The starting design is an 85-residue minibinder that lays two helices against its target, a cyclase from Cryobacterium.

Target sequence: MFTLHIEHTVTDYDAWKRMFDADPLDRKGSGVSGYRVMRPTGDTAAVMVELDFGSREAGERMSVALAELWKGPAAEMTINPRATLTETVESGTP

Starting binder: MSKKKFKKELKIRMKAGFRRLGELAKEIEKNSKDKEKVRENLEKMEIVFSWVDSLKDLFPELEKEYKKAKRKIKKFRKLLKKLEN

Modelled complex:
Amino acid sequence: MFTLHIEHTVTDYDAWKRMFDADPLDRKGSGVSGYRVMRPTGDTAAVMVELDFGSREAGERMSVALAELWKGPAAEMTINPRATLTETVESGTP
Amino acid sequence: MSKKKFKKELKIRMKAGFRRLGELAKEIEKNSKDKEKVRENLEKMEIVFSWVDSLKDLFPELEKEYKKAKRKIKKFRKLLKKLEN
């Protein structure tokens, strides 16, 4: 499983969430099998998003698409956006 | 990334925007008497359309889809205005 881990600060969470929920990049049609929207406890301006993919290639394409989104409609909403593509090498329950 | 490969990627993303607009339009039509659902989904359509609009000059071959989406948004703006009265 491949997961794109995204983090940035948002200037207005509700505005950012409206853009996220509008889904301009069509997450399902782009191969996202699941996602998480998270905020660090105690930091109300930071947002972390994880997008899950079945292939490295789908994750890489989404990373490119996000870079363009951050240059255009999302540019004023996000501060210091970054994305890291990861591969799950182990998962389990204690 | 080559310029040709990058432009191909942008076309794929513009098409993804059109698929999303189509899905949102269906949700509005399915719930056309529910003011809050129409407002919410129309707001999403406006956001997705702004992304599509930013790419329109790069892909004149997609003008039909662009104009169709624009007409649907105008129709749904009128619908919402009617529901809000």

Every structure and outcome here is predicted, and none is measured.

On the binder's first helix, Phe6, Glu9, Leu10 and Arg13 lie along the target helix bearing Arg61, Ala65 and Glu68. Binder Arg19 and Arg20 form salt bridges with target Asp26 and Asp23, respectively. On the second helix, binder Glu43 pairs with target Arg18, binder Lys44, Ile47 and Val48 gather around target Ala22, and binder Trp51 spans target Pro24, Leu25, Glu68, Leu69 and Pro73.

Each mutant is made from, and compared with, the best binder so far: the baseline.

## Mutant 1

In what direction, if any, would Leu10 to Phe, Leu24 to Pro and Ile47 to Arg move binding?

Result: Steeply downward, by prediction. No reliable pose emerges. Ile47 had rested on target Arg18, Met19 and Ala22, where arginine may meet charge repulsion. Proline could also disrupt the first helix, so the blame cannot be assigned.

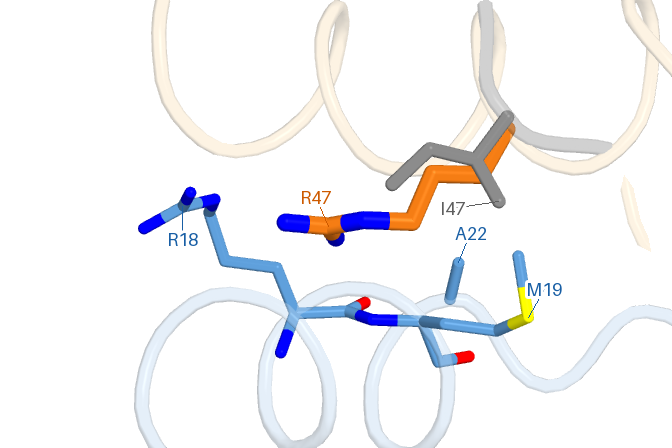
Ile47 to Arg, overlaid on the baseline pose near target Arg18, Met19 and Ala22, with the old side chain gray, the new orange and target residues blue. Throughout, dashed lines are the polar contacts of just the one model drawn; the description keeps to bonds found in a majority of the models.

## Mutant 2

Do Ile47 to Met, Val48 to Trp and Trp51 to Arg favour binding or disfavour it?

Result: They strongly disfavour predicted binding. The original residues cover a largely nonpolar patch including target Met19, Ala22 and Pro24. Added bulk and charge may spoil that fit, though the mutant's placement is too uncertain to tell.

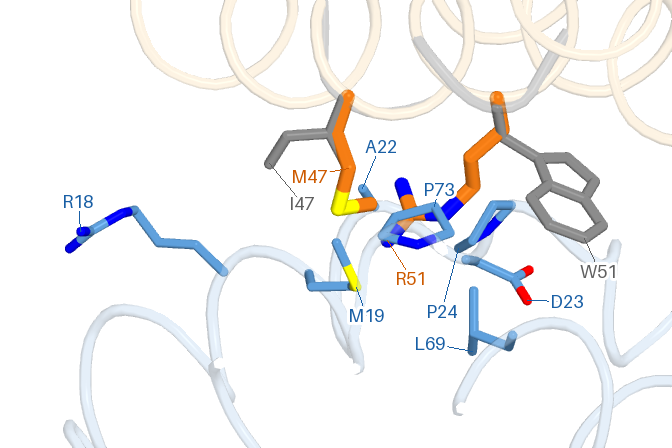
Trp51 to Arg and Ile47 to Met, overlaid on the baseline pose near target Met19, Ala22, Pro24 and Leu69.

## Mutant 3

How is binding affected by Arg13 to Met, Arg19 to Met and Leu24 to Ala?

Result: Very negatively in the model, which finds no convincing complex. Methionine cannot keep Arg19's salt bridge to target Asp26, one possible cause among three replacements.

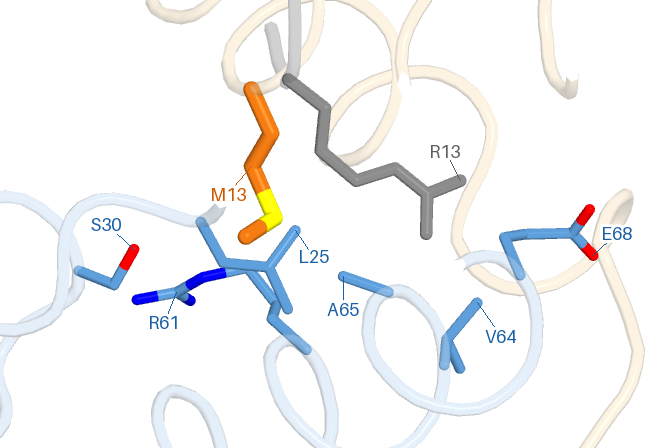
Arg13 to Met, with target Leu25, Ser30, Arg61 and Ala65.

## Mutant 4

Do Leu10 to Phe, Ala16 to Leu and Lys44 to His reduce affinity?

Result: Yes, predicted affinity falls sharply. Phe10 still touches target Glu68, Leu16 reaches target Leu25, and His44 adds a hydrogen bond to the backbone of target Asp21. However, binder Phe6 and Trp51 both lose target Glu68, suggesting that local gains cost fit elsewhere.

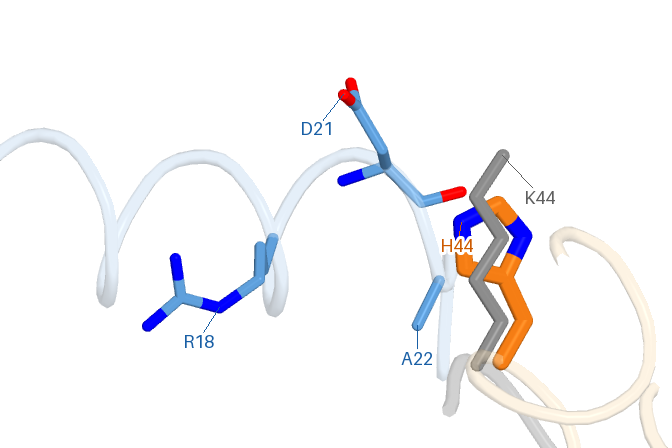
Lys44 to His, with target Arg18, Asp21 and Ala22.

## Mutant 5

Which way, if any, would Gly17 to Tyr move binding?

Result: Far downward, as computed. Gly17 only grazes target Pro24, and with tyrosine the binder has no dependable placement. There may simply be no room for a ring.

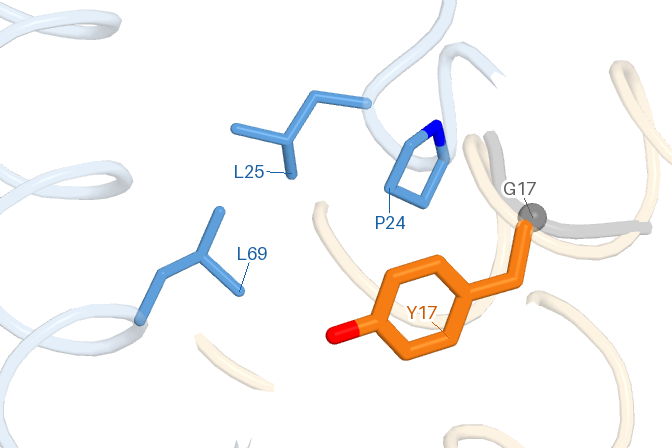
Gly17 to Tyr, with target Pro24, Leu25 and Leu69.

## Mutant 6

Does Trp51 to Ser favour binding or disfavour it?

Result: Neither, the prediction suggests. Of tryptophan's broad footprint, serine keeps only target Pro73. Binder Glu9 gains target Val64 and binder Ala16 gains target Leu25, which may compensate. The baseline keeps Trp51.

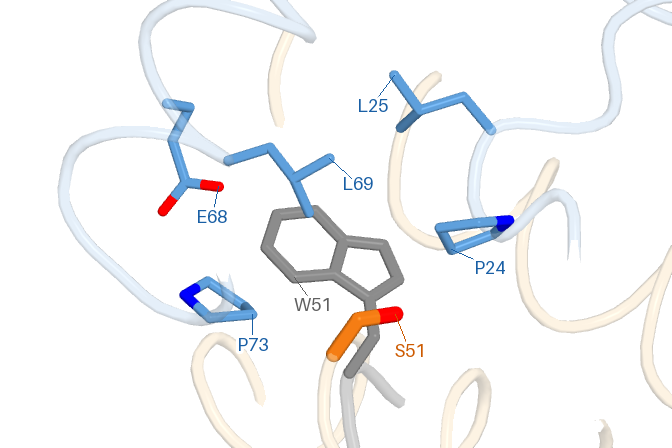
Trp51 to Ser, with target Pro24, Leu25, Glu68, Leu69 and Pro73.

## Mutant 7

How is binding affected by Trp51 to Phe?

Result: Very negatively, by prediction. Phenylalanine looks a natural substitute against target Pro24, Leu25 and Leu69, yet it yields no trustworthy pose. Since serine is tolerated, lost contacts do not explain this.

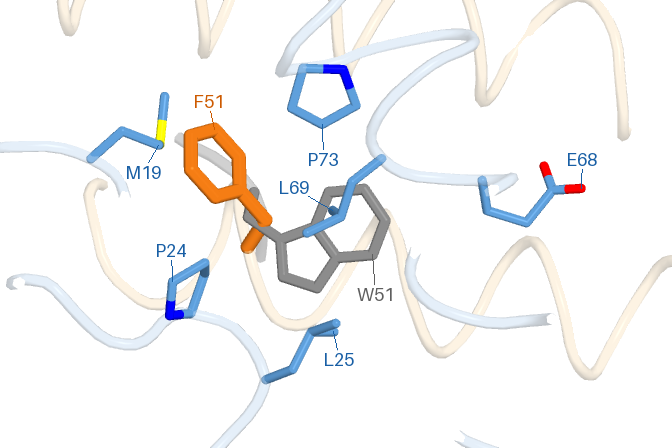
Trp51 to Phe, with target Met19, Pro24, Leu25 and Leu69.

## Mutant 8

Do Phe6 to Ile, Glu9 to Arg and Arg19 to Lys reduce affinity?

Result: Yes, expected affinity drops greatly. The old residues meet target Glu68, Arg61 and Asp26, respectively, and the new contacts cannot be established. Arg9 might repel target Arg61, but it is not tested alone.

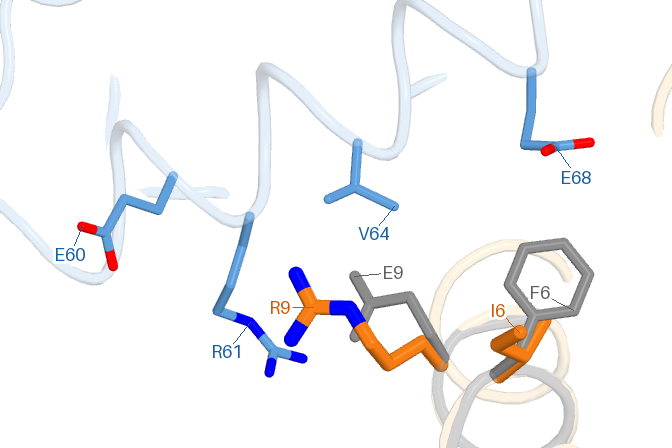
Phe6 to Ile and Glu9 to Arg, overlaid on the baseline pose near target Arg61, Val64 and Glu68.

## Mutant 9

In what direction, if any, would Glu43 to Tyr move binding?

Result: Sharply downward in the model. Tyrosine cannot form glutamate's salt bridge with target Arg18, and no clear docking remains. Lost charge or added bulk could be responsible, and this mutant cannot separate them.

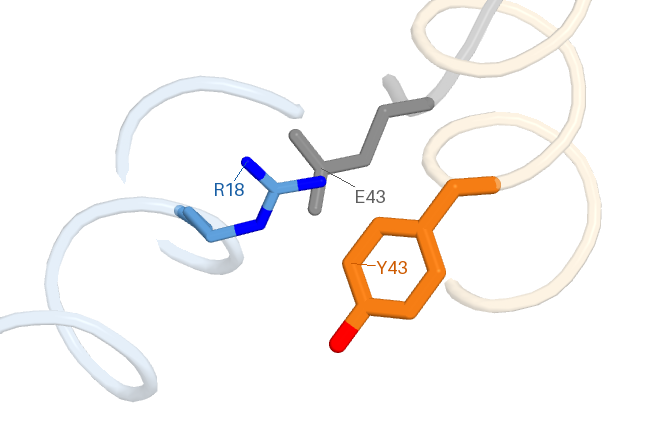
Glu43 to Tyr, with target Arg18.

## Mutant 10

Does Arg13 to Tyr favour binding or disfavour it?

Result: It greatly favours predicted binding. Arginine leans on target Ala65, whereas tyrosine also reaches target Leu25, Ser30, Arg61 and Met62. The ring probably fills a hollow between two target segments, and removing a positive charge near target Arg61 may help. Elsewhere, binder Trp51 gains target Ala65 and binder Ser54 gains target Pro73. This mutant becomes the baseline.

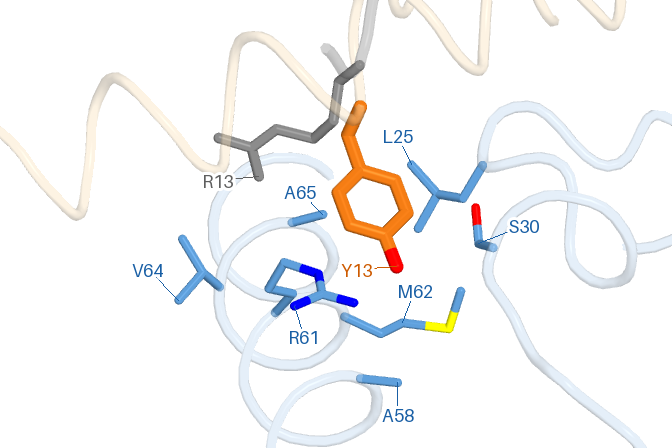
Arg13 to Tyr, with target Leu25, Ser30, Arg61, Met62 and Ala65.

## Mutant 11

How is binding affected by Gly17 to Val, Val48 to His and Ser50 to Tyr?

Result: Very negatively, as modelled, with no credible pose. Gly17 and Val48 had sat by target Pro24, and Ser50 by target Pro73. All three grow, so crowding is plausible, echoing Gly17 to Tyr.

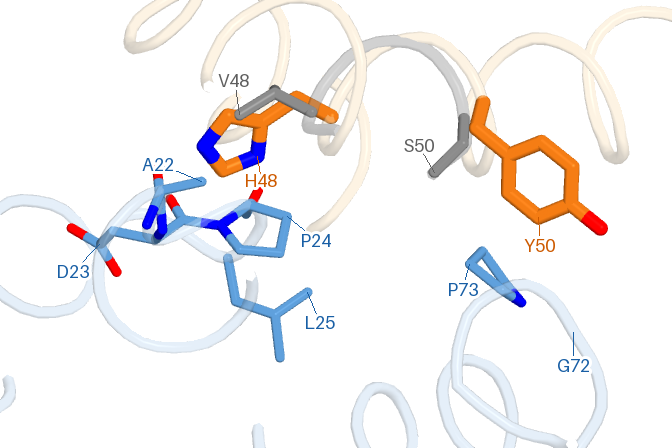
Val48 to His and Ser50 to Tyr, overlaid on the baseline pose near target Ala22, Pro24 and Pro73.

## Mutant 12

Do Phe6 to Lys, Glu9 to Val and Ser54 to Tyr reduce affinity?

Result: No, predicted affinity increases. Lys6 trades packing on target Val64 and Glu68 for a salt bridge with that glutamate, despite the like charge of target Lys71 nearby. Val9 keeps target Arg61 and adds Val64. Tyr54 extends from target Pro73 to Gly72 and Glu68, hydrogen bonding to the latter, while binder Trp51 loses target Ala65. Polar partners may suit target Glu68, but no replacement earns the credit alone. All three join Tyr13 in the baseline.

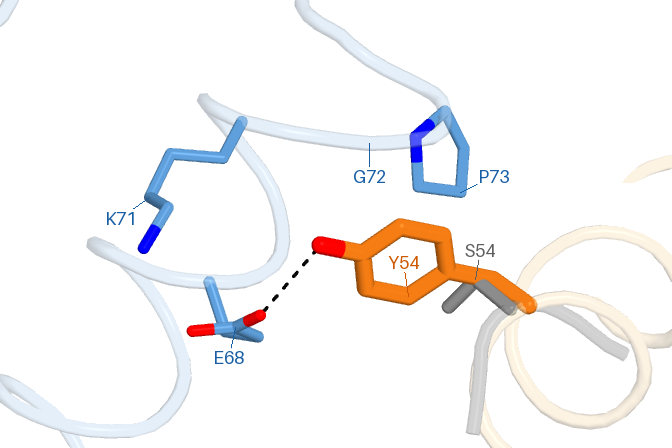
Ser54 to Tyr, with target Glu68, Lys71, Gly72 and Pro73.

## Mutant 13

Which way, if any, would Glu43 to Gln move binding?

Result: Predicted binding stays about level. The salt bridge to target Arg18 dwindles to a faint touch, so the charge seems dispensable here. Tyrosine's earlier setback may therefore reflect bulk, although that baseline differed. Glu43 stays.

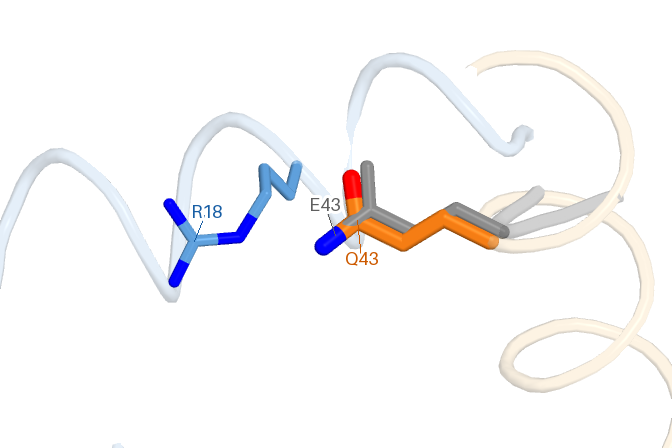
Glu43 to Gln, with target Arg18.

## Mutant 14

Do Ala16 to Leu, Lys44 to Ala and Leu58 to Glu favour binding or disfavour it?

Result: Neither, by prediction. Leu16 settles against target Asp26 and Gly29, and binder Tyr13 gains a hydrogen bond to target Ser30. Ala44 keeps target Ala22 but loses Asp21, while binder Arg20 loses a backbone hydrogen bond to target Asp23 and packing on target Asp26. Position 58 has no consistent contact either way. Gains and losses perhaps cancel, and the baseline stands.

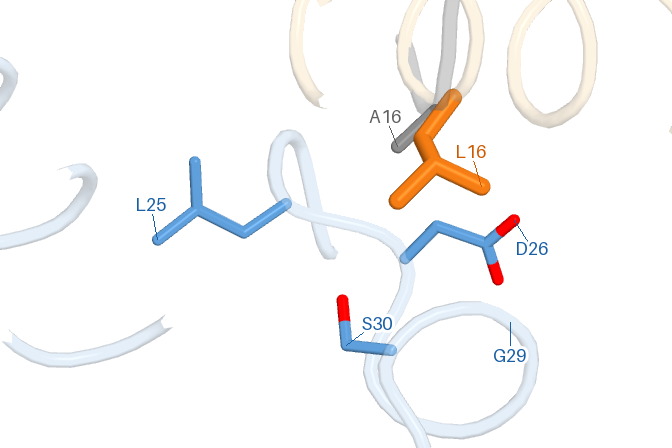
Ala16 to Leu, with target Leu25, Asp26, Gly29 and Ser30.

## Mutant 15

How is binding affected by Ser50 to Leu?

Result: Hardly at all, in the model. Leucine rests on target Pro73, which serine only brushes in this baseline. The extra contact brings no evident benefit, and Ser50 stays.

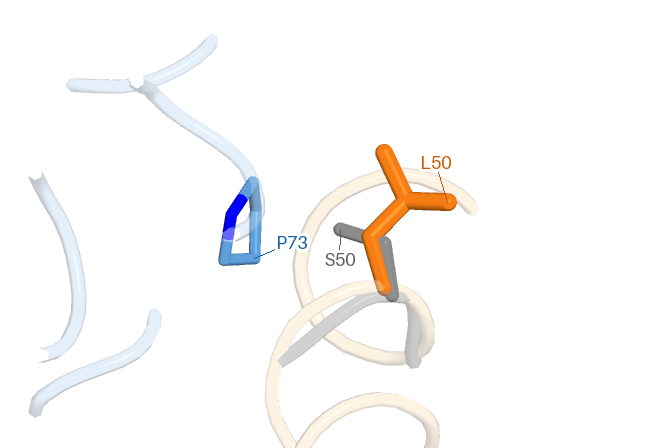
Ser50 to Leu, with target Pro73.

## Mutant 16

Does Tyr54 to Lys reduce affinity?

Result: Yes, computed affinity decreases. Lysine keeps target Pro73 but loses target Gly72 and Glu68, hydrogen bond included. Other contacts shift too: binder Trp51 exchanges target Glu68 for Met19 and Ala74, binder Val9 gains target Ala65, and binder Arg20 loses some contact with target Asp23 and Asp26. Tyrosine's ring and hydroxyl apparently suit this spot better than a flexible positive charge.

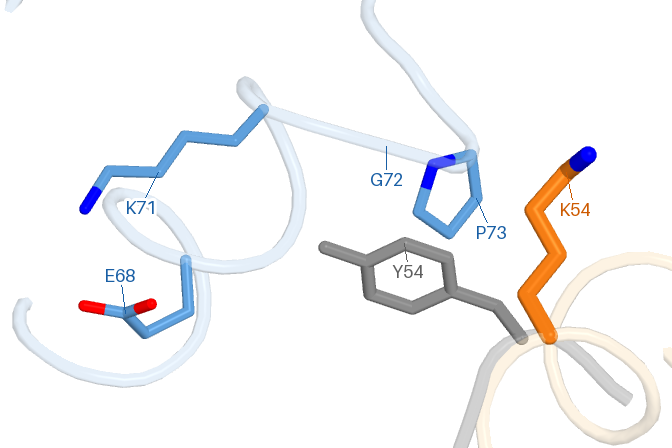
Tyr54 to Lys, with target Glu68, Lys71, Gly72 and Pro73.

## What the target asks for

The best design is mutant 12, predicted to bind far better than the start. It carries Phe6 to Lys, Glu9 to Val, Arg13 to Tyr and Ser54 to Tyr.

Final binder: MSKKKKKKVLKIYMKAGFRRLGELAKEIEKNSKDKEKVRENLEKMEIVFSWVDYLKDLFPELEKEYKKAKRKIKKFRKLLKKLEN

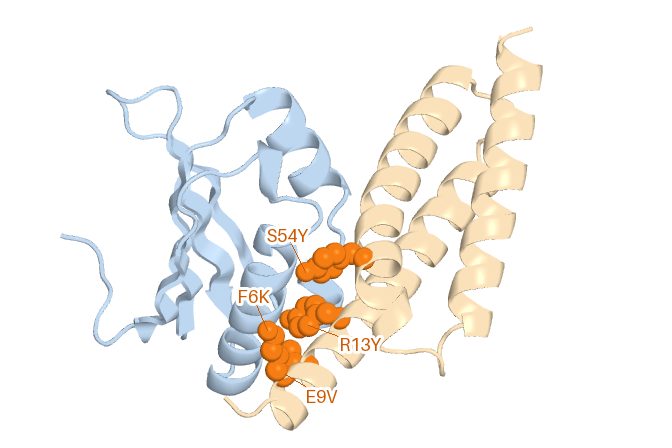
The final complex, with the target pale blue, the binder pale orange and side chains that differ from the start as orange spheres.

The predictions most clearly favour tyrosine at binder position 13, between target Leu25 and the helix bearing target Met62. They favour another at position 54, reaching target Glu68 and Pro73. Binder Lys6 and Val9 offer a salt bridge and nonpolar packing, though they are supported only in combination with Tyr54.

The favoured design also keeps binder Arg19 and Arg20 against the target's acidic loop, and nonpolar binder Ile47 and Val48 over target Ala22, although none is tested alone. Binder position 43 accepts glutamate or glutamine, and position 50 serine or leucine. Binder Trp51 makes broad contact, yet serine there fares about as well in the starting design.

The predictions argue against tyrosine at binder positions 17 and 43 and phenylalanine at 51. Keep position 17 small, and put aromatic rings where the target appears to have room for them.